# Refining an antibody against a VapC45 PIN-like domain

The binder covers a surface with two characters. Part is a helix face with greasy, aromatic and positively charged side chains; the rest is a set of loops rich in lysine, arginine and proline, with few acids. Such a surface should welcome acidic groups near its charges and flat or greasy ones between them.

The target is the VapC45 PIN-like domain-containing protein from Verrucomicrobiota. The binder is an antibody Fv with a heavy chain (HC) and a light chain (LC). All structures and outcomes described here were computed, not measured at the bench, so whether any of these designs really binds is unknown.

Target sequence: MRIYFDENFSHRIVSGMSEFQKAKPSEGISVIWTPDEFGKGAKDEEWSIVLTQDINIHRTRAQWEMCQQNKIGIFFFKPPRAGWSHWVIVREVVNRWEEIKLLAKQKRPFGFVIEQRKKKIVPL

Starting design: VH: EVQLVESGAEVKKPGSSVKVSCKASGGTFKNHVVTWVRQAPGQGLEWVGGFDSTRGTTNYAQKFQGRVTITADESTSTAYMELTSLTSEDTAVYYCARASYRRPSITDPWGQGTLVTVSS VL: DIQLTQSPSSLSASVGDRVTITCQASQDVLFFLNWYQQKPGKAPNLLIYDADDLQTGVPSRFRGSGSGTDFTFTISSLQPEDIATYYCQQLFDEPHTFGQGTRLEIK

Co-folded model of the target and the binder:
Amino acid sequence: MRIYFDENFSHRIVSGMSEFQKAKPSEGISVIWTPDEFGKGAKDEEWSIVLTQDINIHRTRAQWEMCQQNKIGIFFFKPPRAGWSHWVIVREVVNRWEEIKLLAKQKRPFGFVIEQRKKKIVPL
Amino acid sequence: EVQLVESGAEVKKPGSSVKVSCKASGGTFKNHVVTWVRQAPGQGLEWVGGFDSTRGTTNYAQKFQGRVTITADESTSTAYMELTSLTSEDTAVYYCARASYRRPSITDPWGQGTLVTVSS
Amino acid sequence: DIQLTQSPSSLSASVGDRVTITCQASQDVLFFLNWYQQKPGKAPNLLIYDADDLQTGVPSRFRGSGSGTDFTFTISSLQPEDIATYYCQQLFDEPHTFGQGTRLEIK
Repeated sequence: MRIYFDENFSHRIVSGMSEFQKAKPSEGISVIWTPDEFGKGAKDEEWSIVLTQDINIHRTRAQWEMCQQNKIGIFFFKPPRAGWSHWVIVREVVNRWEEIKLLAKQKRPFGFVIEQRKKKIVPL
Repeated sequence: EVQLVESGAEVKKPGSSVKVSCKASGGTFKNHVVTWVRQAPGQGLEWVGGFDSTRGTTNYAQKFQGRVTITADESTSTAYMELTSLTSEDTAVYYCARASYRRPSITDPWGQGTLVTVSS
Repeated sequence: DIQLTQSPSSLSASVGDRVTITCQASQDVLFFLNWYQQKPGKAPNLLIYDADDLQTGVPSRFRGSGSGTDFTFTISSLQPEDIATYYCQQLFDEPHTFGQGTRLEIK
């Protein structure tokens, strides 16, 4: 399973999650950052998963459509009213990681929303 | 806080044009989206179009394409909507609304509305 | 264009009642759905944005839920000042269409 973070995530967050995940090599999970061309590598991997925090409606629509067309699962980190500060998004990604991995086993395509104020990840 | 104040009511003849203004009192349209919505008497809300001051882009509903122009003047904090070739079907209250380009779904505040009446 | 269908088109309820209004989109709009209250002679007033986020200053008796194509707006305990027409609006794709509205009256 390949978990892609889109370009709106800091490369440092993604590198950190990659190192944490390497402690569990038997899970068969790779963590990747996609800085410029969202979903380009994901088209070659039918079980690719995308994590995004994009709040731009036009980009969100494009990402959703691309994921549907290419049978890719997507998790939206919906920003709180104040937005995602660095340490808030880091905490959220770490706290949700096990649930993300569990939900990512579902048949693709799928979509989920993650919100700071909600304990459960909600399907779209 | 920020208030949107629209220009006064207008009575127009068919075939003419109207230009409604929307001034941001205590604020600006810089780094904001302005949206225009109309409501015919006794009817629901209809999206006319919007202007994104950050991207410099406009978008209009298909039925208004070619007849509507939405602009903003940052120096006066005033947005404008001009509608041409008016018919009686254009009789409505025209509202402006503002949203931050960062949170464009937070459409607040709204102007008080401008009644445009098109009659012969 | 994305069509939004509200149900019911009108309703009457008593003070203290729980009121539920639904909005169904013709296409998936994810969570990009707003709810507005409009009183006669006044501009629309934003109550809920992004399906379930309460706007600043809006009483907590107002609540939104849903995603995708099916959305629900609830007033937990109807107050006399809640007499209005309620609209949903999608902001996923342009034109940012509105539902036809729901007129709410007090019995």

Numbering runs sequentially along each chain shown, not by an antibody scheme. In the starting model, HC Arg103, Pro104 and Ile106, all in CDR-H3, reached target Pro80, Ile57 and Arg81. LC Leu30, Phe31 and Phe32 in CDR-L1 lay against Trp64, Lys78, Val113, Ile57 and Thr60. In CDR-L2, LC Asp52 and Asp53 formed salt bridges with Lys78 and Arg117, and Asp52 also with Lys118, although target Glu115 sat close to both. LC Phe92, Asp93 and Glu94 in CDR-L3 met the helix at Arg61 and His58.

Each candidate below was built on the current lead, which at first was the starting design.

## HC I106T and LC Y49P

The first candidate carried two edits. HC Ile106, in CDR-H3, packed against target Arg81, and LC Tyr49, a framework residue beside CDR-L2, hydrogen-bonded to the same arginine. With threonine and proline in their places, the candidate ranked lower, and the starting design stayed the current lead. Neither new residue was placed reliably by the model. Both edits removed bulk near Arg81, and proline also lacks tyrosine's hydroxyl, which may have weakened the hold there; the pair does not show which edit mattered.

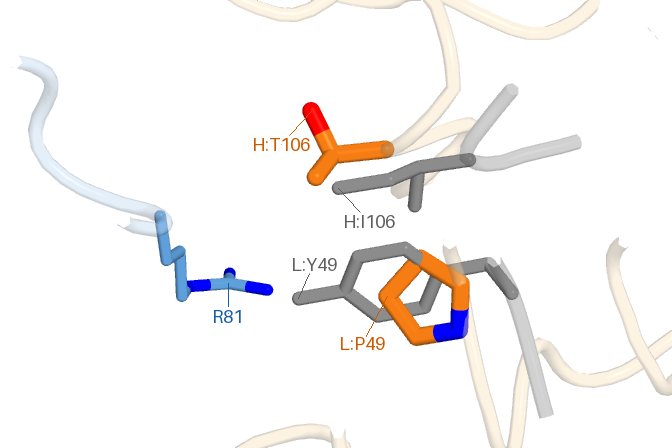
Close-up of LC Y49P and HC I106T, with the old side chains in gray, the new ones in orange and the target's Arg81 in blue. Throughout, dashed lines are the polar contacts of just the one model drawn; the discussion ignores those that don't recur across predictions.

## HC D52Y and LC Q55E

HC Asp52, in CDR-H2, had no lasting contact with the target. LC Gln55, in CDR-L2, hydrogen-bonded to target Arg81. Changing them to tyrosine and glutamate gave a candidate that ranked lower, so neither edit was kept. The model gave no dependable position for either new side chain. An acid near an arginine would look favorable on charge alone, so the contacts leave this result unexplained.

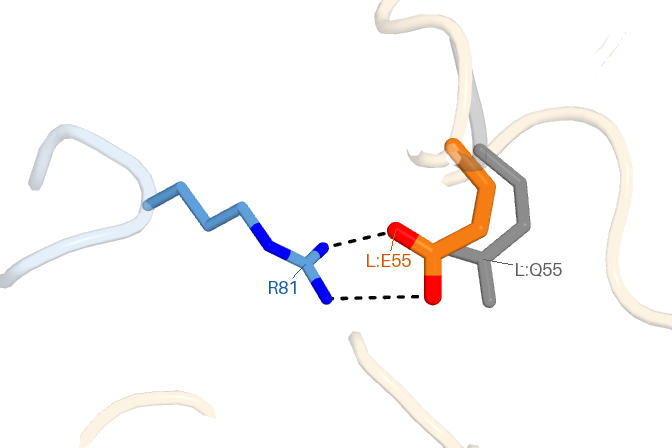
Close-up of LC Q55E beside the target's Arg81.

## HC P104D

This was a single edit in CDR-H3. HC Pro104 packed on target Ile57, a greasy contact with no hydrogen bond. Replaced by aspartate, it gave a candidate that ranked far higher and became the current lead.

Asp104 still packed on Ile57, and also on Asn56. Its side chain hydrogen-bonded to Asn56 and to the backbone of Ile57. Nearby, HC Tyr101 now packed on Asn56 and hydrogen-bonded to it through its own backbone, while HC Arg55 packed on His58. Two bonds were lost: HC Arg103 to the backbone of Pro80, and LC Tyr49 to Arg81. The likely reason for the gain is that aspartate can accept hydrogen bonds where a proline side chain cannot.

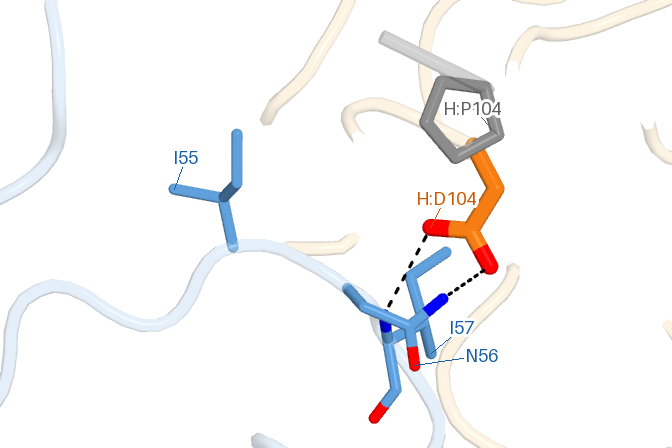
Close-up of HC P104D with the target's Ile55, Asn56 and Ile57.

## LC L30I

LC Leu30, in CDR-L1, packed on target Trp64. Isoleucine has the same size and greasiness in a different shape. The candidate ranked level with the current lead, which was retained. Ile30 kept the packing on Trp64 and added Leu124, while LC Asp52 lost a backbone hydrogen bond to Arg117. Such similar side chains would be expected to do much the same job.

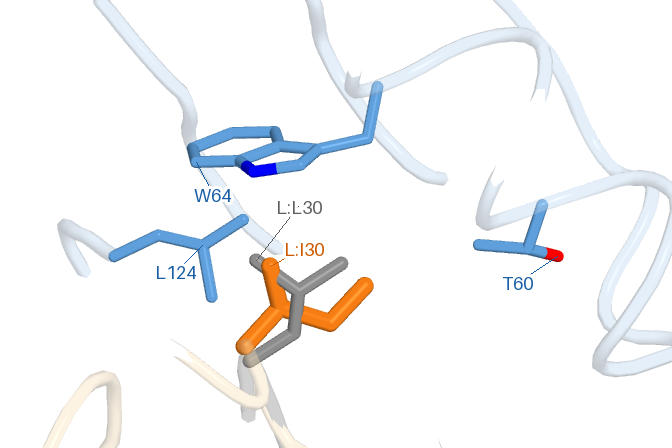
Close-up of LC L30I with the target's Thr60, Trp64 and Leu124.

## HC R102I and LC F32I

HC Arg102, in CDR-H3, only grazed target Ile55 and Asn56. LC Phe32, in CDR-L1, packed on Ile57 and Thr60. With isoleucine at both positions, the candidate ranked far lower and was set aside. Neither isoleucine had a position that could be trusted. Losing the broad phenylalanine ring is a plausible cause, since the arginine did so little, but the two edits were not separated.

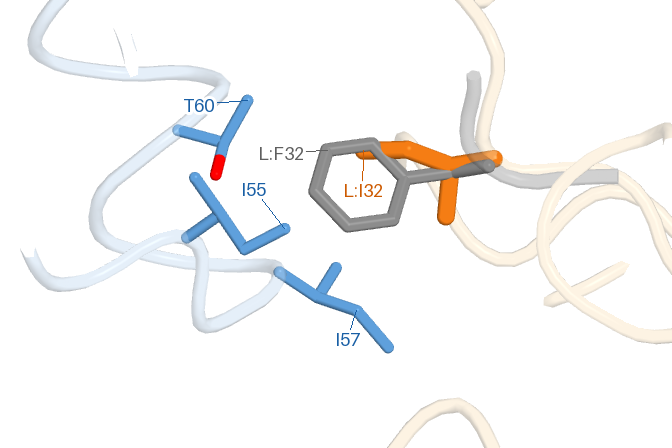
Close-up of LC F32I with the target's Ile55, Ile57 and Thr60.

## HC D104L

Here the newly gained aspartate was itself replaced. In the current lead, HC Asp104 packed on target Asn56 and Ile57 and hydrogen-bonded to Asn56 and to the backbone of Ile57. With leucine there, the candidate ranked far lower, and the aspartate stayed. The model could not place Leu104 with confidence. Leucine can pack but cannot form a side-chain hydrogen bond, which suggests that polarity matters at this spot.

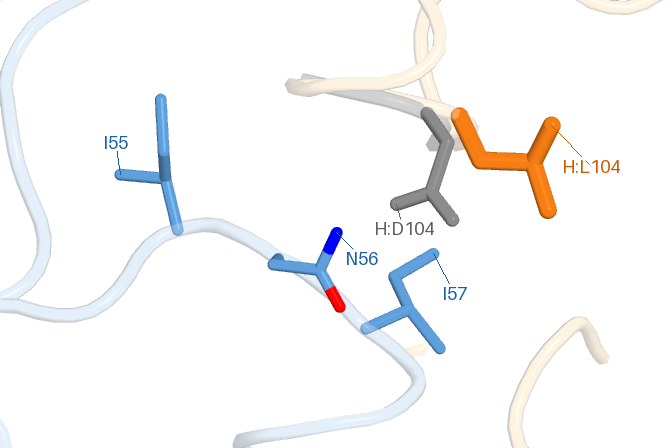
Close-up of HC D104L with the target's Ile55, Asn56 and Ile57.

## HC I106Y

HC Ile106 still packed on target Arg81. Tyrosine offered a much larger, aromatic side chain with a hydroxyl. The candidate ranked far lower, and isoleucine was kept. No reliable placement emerged for Tyr106. The added bulk may simply not fit in this part of the loop.

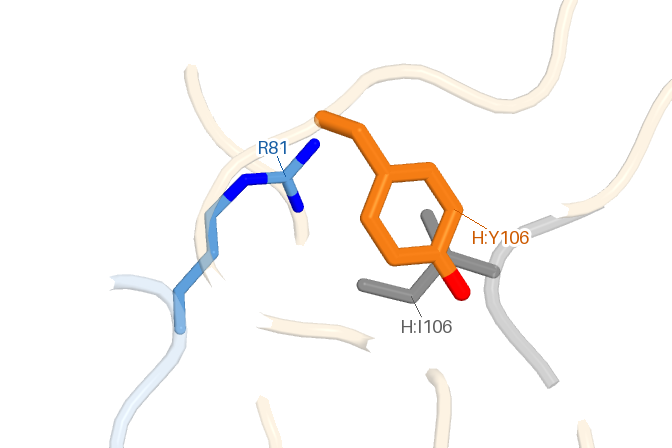
HC I106Y near the target's Arg81, with the variant laid onto the earlier design's pose.

## HC D104R and LC L30S

HC Asp104 held its bonds to target Asn56 and the Ile57 backbone, and LC Leu30 packed on Trp64. Arginine and serine replaced them together. The result ranked far lower, leaving the current lead unchanged, and neither new side chain settled convincingly in the model. Arginine reverses the charge at 104 and serine gives up greasy surface at 30. Either could have hurt, though leucine's failure at 104 on its own makes the loss of aspartate a likely contributor.

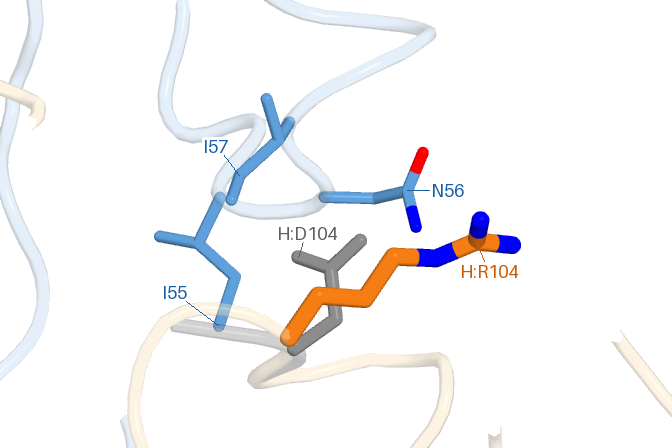
HC D104R near the target's Ile55, Asn56 and Ile57, with the variant laid onto the earlier design's pose.

## HC R55V and LC F32Y

HC Arg55, in CDR-H2, packed on target His58, and LC Phe32 packed on Ile57 and Thr60. Valine shortened the first side chain; tyrosine added only a hydroxyl to the second. The candidate ranked far lower and was not carried forward. Both new residues were left without a trustworthy position. Valine's shorter reach or a poorly tolerated hydroxyl beside Ile57 could be to blame, and this pairing cannot say which.

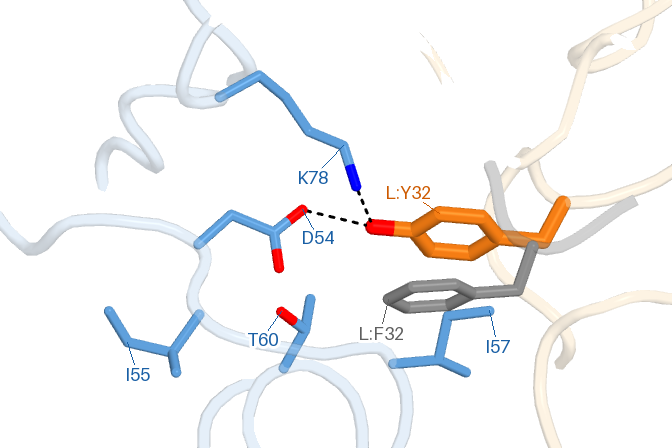
Close-up of LC F32Y with the target's Asp54, Ile55, Ile57, Thr60 and Lys78.

## HC R102S and LC D50Y

HC Arg102 was still only skimming target Ile55 and Asn56. LC Asp50, in CDR-L2, packed on Lys78 and hydrogen-bonded to it through its backbone. With serine and tyrosine, the candidate ranked lower, and both edits were dropped.

Ser102 skimmed the same two residues. Tyr50 kept the backbone bond and packed on Ile55 as well as Lys78. HC Tyr101 gained a hydrogen bond to Arg59, and HC Arg103 swapped its bond to the Pro79 backbone for bonds to the backbones of Pro80 and Arg81, but Arg103 lost its packing on Ile55 and Ile106 its packing on Arg81. The missing negative charge beside Lys78 may have counted against tyrosine, though the contacts do not settle it.

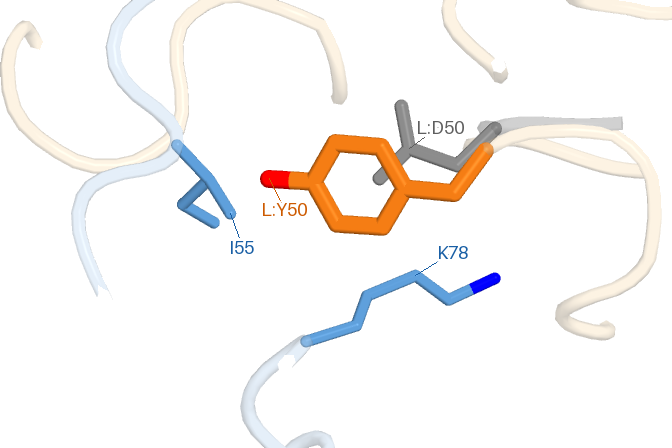
Close-up of LC D50Y with the target's Ile55 and Lys78.

## HC R103M and LC F31G

HC Arg103, in CDR-H3, packed on target Ile55, and its side chain hydrogen-bonded to the backbone of Pro79. LC Phe31, in CDR-L1, packed on Lys78 and Val113. Methionine and glycine took over, and the candidate ranked far lower; the current lead stood. Met103 made only slight contact with Pro79, and Gly31 had no lasting contact. The binder shifted, and HC Tyr101 and Asp104 lost hydrogen bonds to Asn56. One edit removed a charged hydrogen-bonding group and the other an aromatic ring, so the damage probably reflects one or both losses.

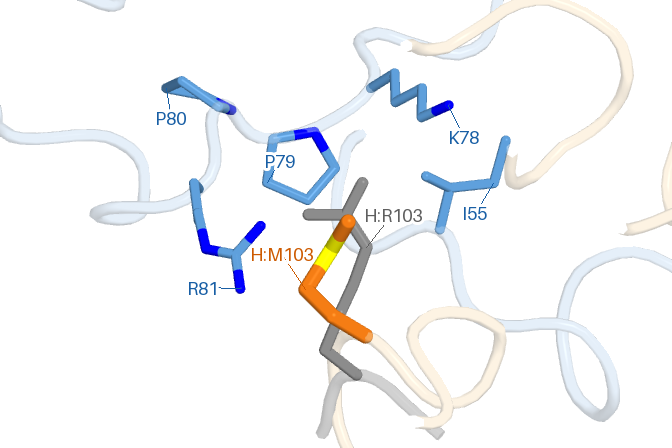
Close-up of HC R103M with the target's Ile55, Lys78, Pro79, Pro80 and Arg81.

## HC S105R and HC T107V

Both edits lay in CDR-H3. HC Ser105 made only a faint contact with target Ile57, and HC Thr107 had no steady one. With arginine and valine, the candidate ranked higher and became the current lead.

Arg105 formed a salt bridge with Asp54, one of the few acids here, and packed on Ile57. Val107 still touched nothing steadily. HC Tyr101 now bonded to Asn56 through its side chain instead of its backbone, and LC Phe31 also packed on Leu124. HC Arg103 exchanged its contacts with Ile55 and Pro79 for a bond to the Arg81 backbone. The new salt bridge is the most visible reason for the gain, though valine's share was not tested separately.

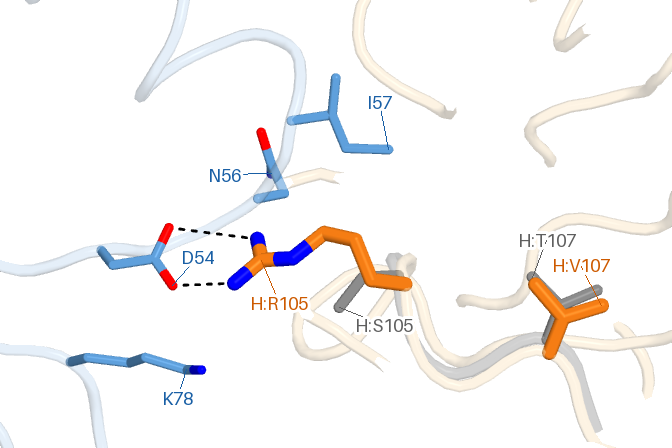
Close-up of HC S105R and T107V with the target's Asp54, Asn56, Ile57 and Lys78.

## HC Y101W and HC R105K

HC Tyr101 packed on target Asn56 and hydrogen-bonded to it, and HC Arg105 held its salt bridge with Asp54. Tryptophan and lysine replaced them. The candidate ranked far lower, and both original residues were retained. The binder was modelled in a different pose: Trp101 packed on Trp64, Gln68 and Pro109, and Lys105 merely brushed Gln106. Lysine keeps the positive charge, so charge alone does not account for the result; tryptophan's extra bulk may have disturbed the fit.

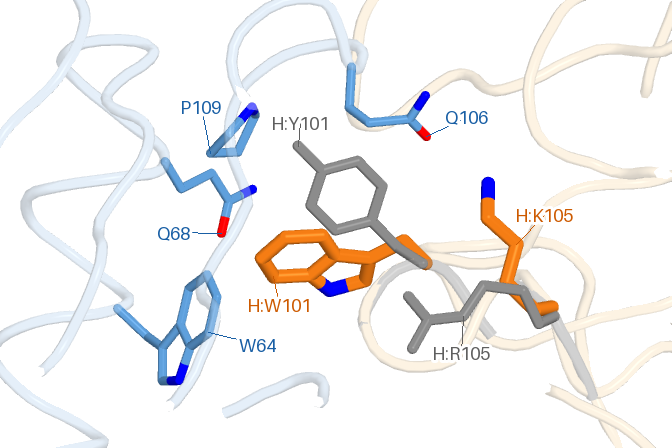
HC Y101W and R105K with the target's Trp64, Gln68, Gln106 and Pro109, with the old binder laid onto the new pose.

## HC S100P and LC F92M

HC Ser100, at the start of CDR-H3, had no steady target contact. LC Phe92, in CDR-L3, packed on target Arg61 and hydrogen-bonded to it through its backbone. With proline and methionine, the candidate ranked higher and became the current lead. Met92 repeated both of phenylalanine's contacts, and Pro100 still touched nothing steadily. The contacts therefore do not explain the gain, and it belongs to the pair.

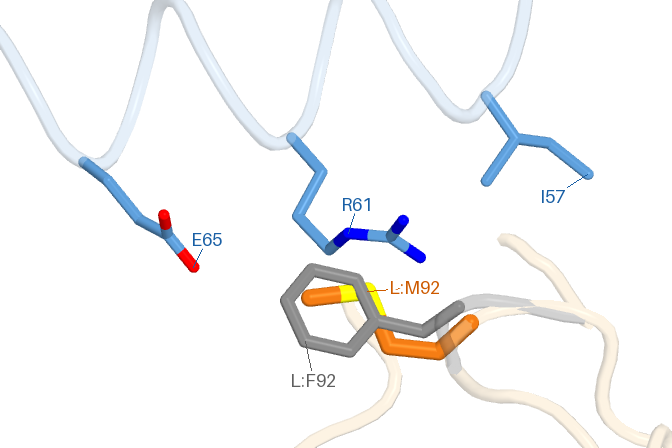
Close-up of LC F92M with the target's Ile57, Arg61 and Glu65.

## LC D50P

LC Asp50 now formed a salt bridge with target Lys78, despite lying close to the like-charged Asp54. Proline replaced it as a lone edit. The candidate ranked far lower, and aspartate remained. Pro50 had no dependable position in the model. Proline cannot supply the negative charge that Lys78 appears to favor.

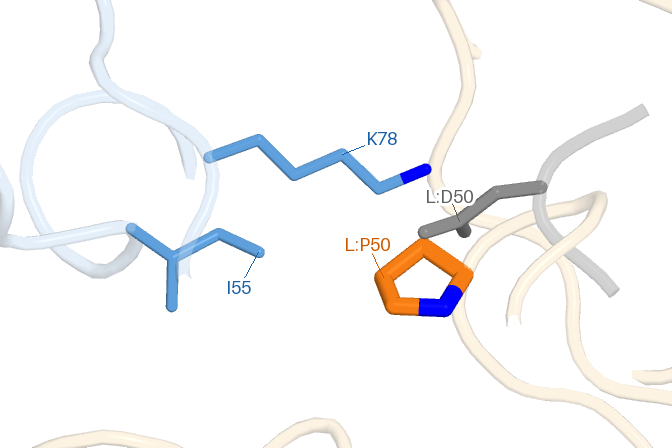
Close-up of LC D50P with the target's Ile55 and Lys78.

## LC F31V and LC D50Q

LC Phe31 packed on target Val113 and Leu124, and LC Asp50 kept its salt bridge with Lys78. Valine and glutamine were introduced together. The candidate ranked far lower, so neither was carried forward, and the model was unsure where both belonged. Valine is smaller and not aromatic, and glutamine is polar but uncharged; either loss could have contributed.

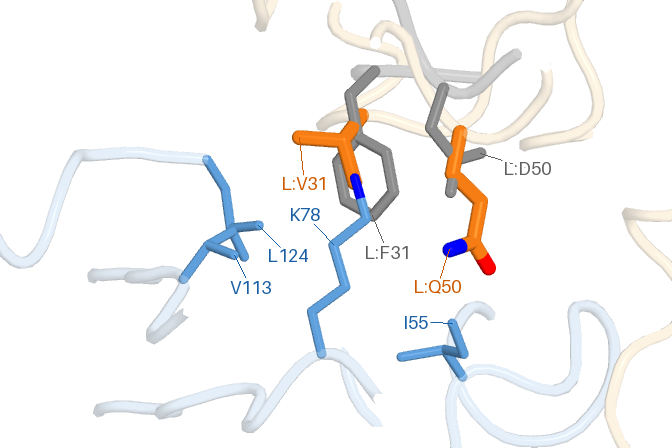
Close-up of LC F31V and D50Q with the target's Ile55, Lys78, Val113 and Leu124.

## The final design

The best design overall was the candidate with HC S100P and LC F92M, which also carried HC P104D, S105R and T107V. It ranked far higher than the starting design, and its interface was modelled with confidence.

Final design: VH: EVQLVESGAEVKKPGSSVKVSCKASGGTFKNHVVTWVRQAPGQGLEWVGGFDSTRGTTNYAQKFQGRVTITADESTSTAYMELTSLTSEDTAVYYCARAPYRRDRIVDPWGQGTLVTVSS VL: DIQLTQSPSSLSASVGDRVTITCQASQDVLFFLNWYQQKPGKAPNLLIYDADDLQTGVPSRFRGSGSGTDFTFTISSLQPEDIATYYCQQLMDEPHTFGQGTRLEIK

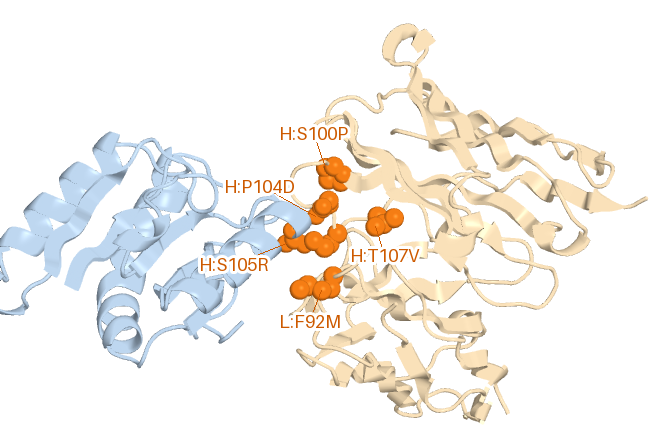
The whole final complex, with the target in pale blue, the binder in pale orange and the side chains that differ from the start as orange spheres.

## What this target wants from a binder

The predictions favor a CDR-H3 that is polar and charged where it meets the loop at Asp54 to Ile57. HC 104 is the clearest case: aspartate ranked far above both proline and leucine in single edits. Arginine at HC 105 suits Asp54, though it arrived with a second edit. Tyrosine at HC 101 and arginine at HC 103 look worth keeping, on evidence from paired edits only. At HC 106, tyrosine alone was a poor choice, and threonine fared badly in a pair.

On the light chain, the predictions favor phenylalanine at 31 and 32, against Val113, Leu124, Ile57 and Thr60. Every replacement there ranked far lower, but always alongside another edit. Position 30 accepts leucine or isoleucine equally. Position 50 wants an acid facing Lys78: proline failed alone, and tyrosine and glutamine failed in pairs. Asp52 and Asp53, never edited, supply salt bridges to the same basic region. Position 92 tolerates methionine in place of phenylalanine.

What to avoid, on these predictions, is removing acids that face the target's lysines and arginines, trimming the aromatic rings of CDR-L1, or putting a purely greasy side chain at HC 104. A matching charge is no guarantee, as the glutamate at LC 55 and the lysine at HC 105 suggest, each within a pair that ranked lower.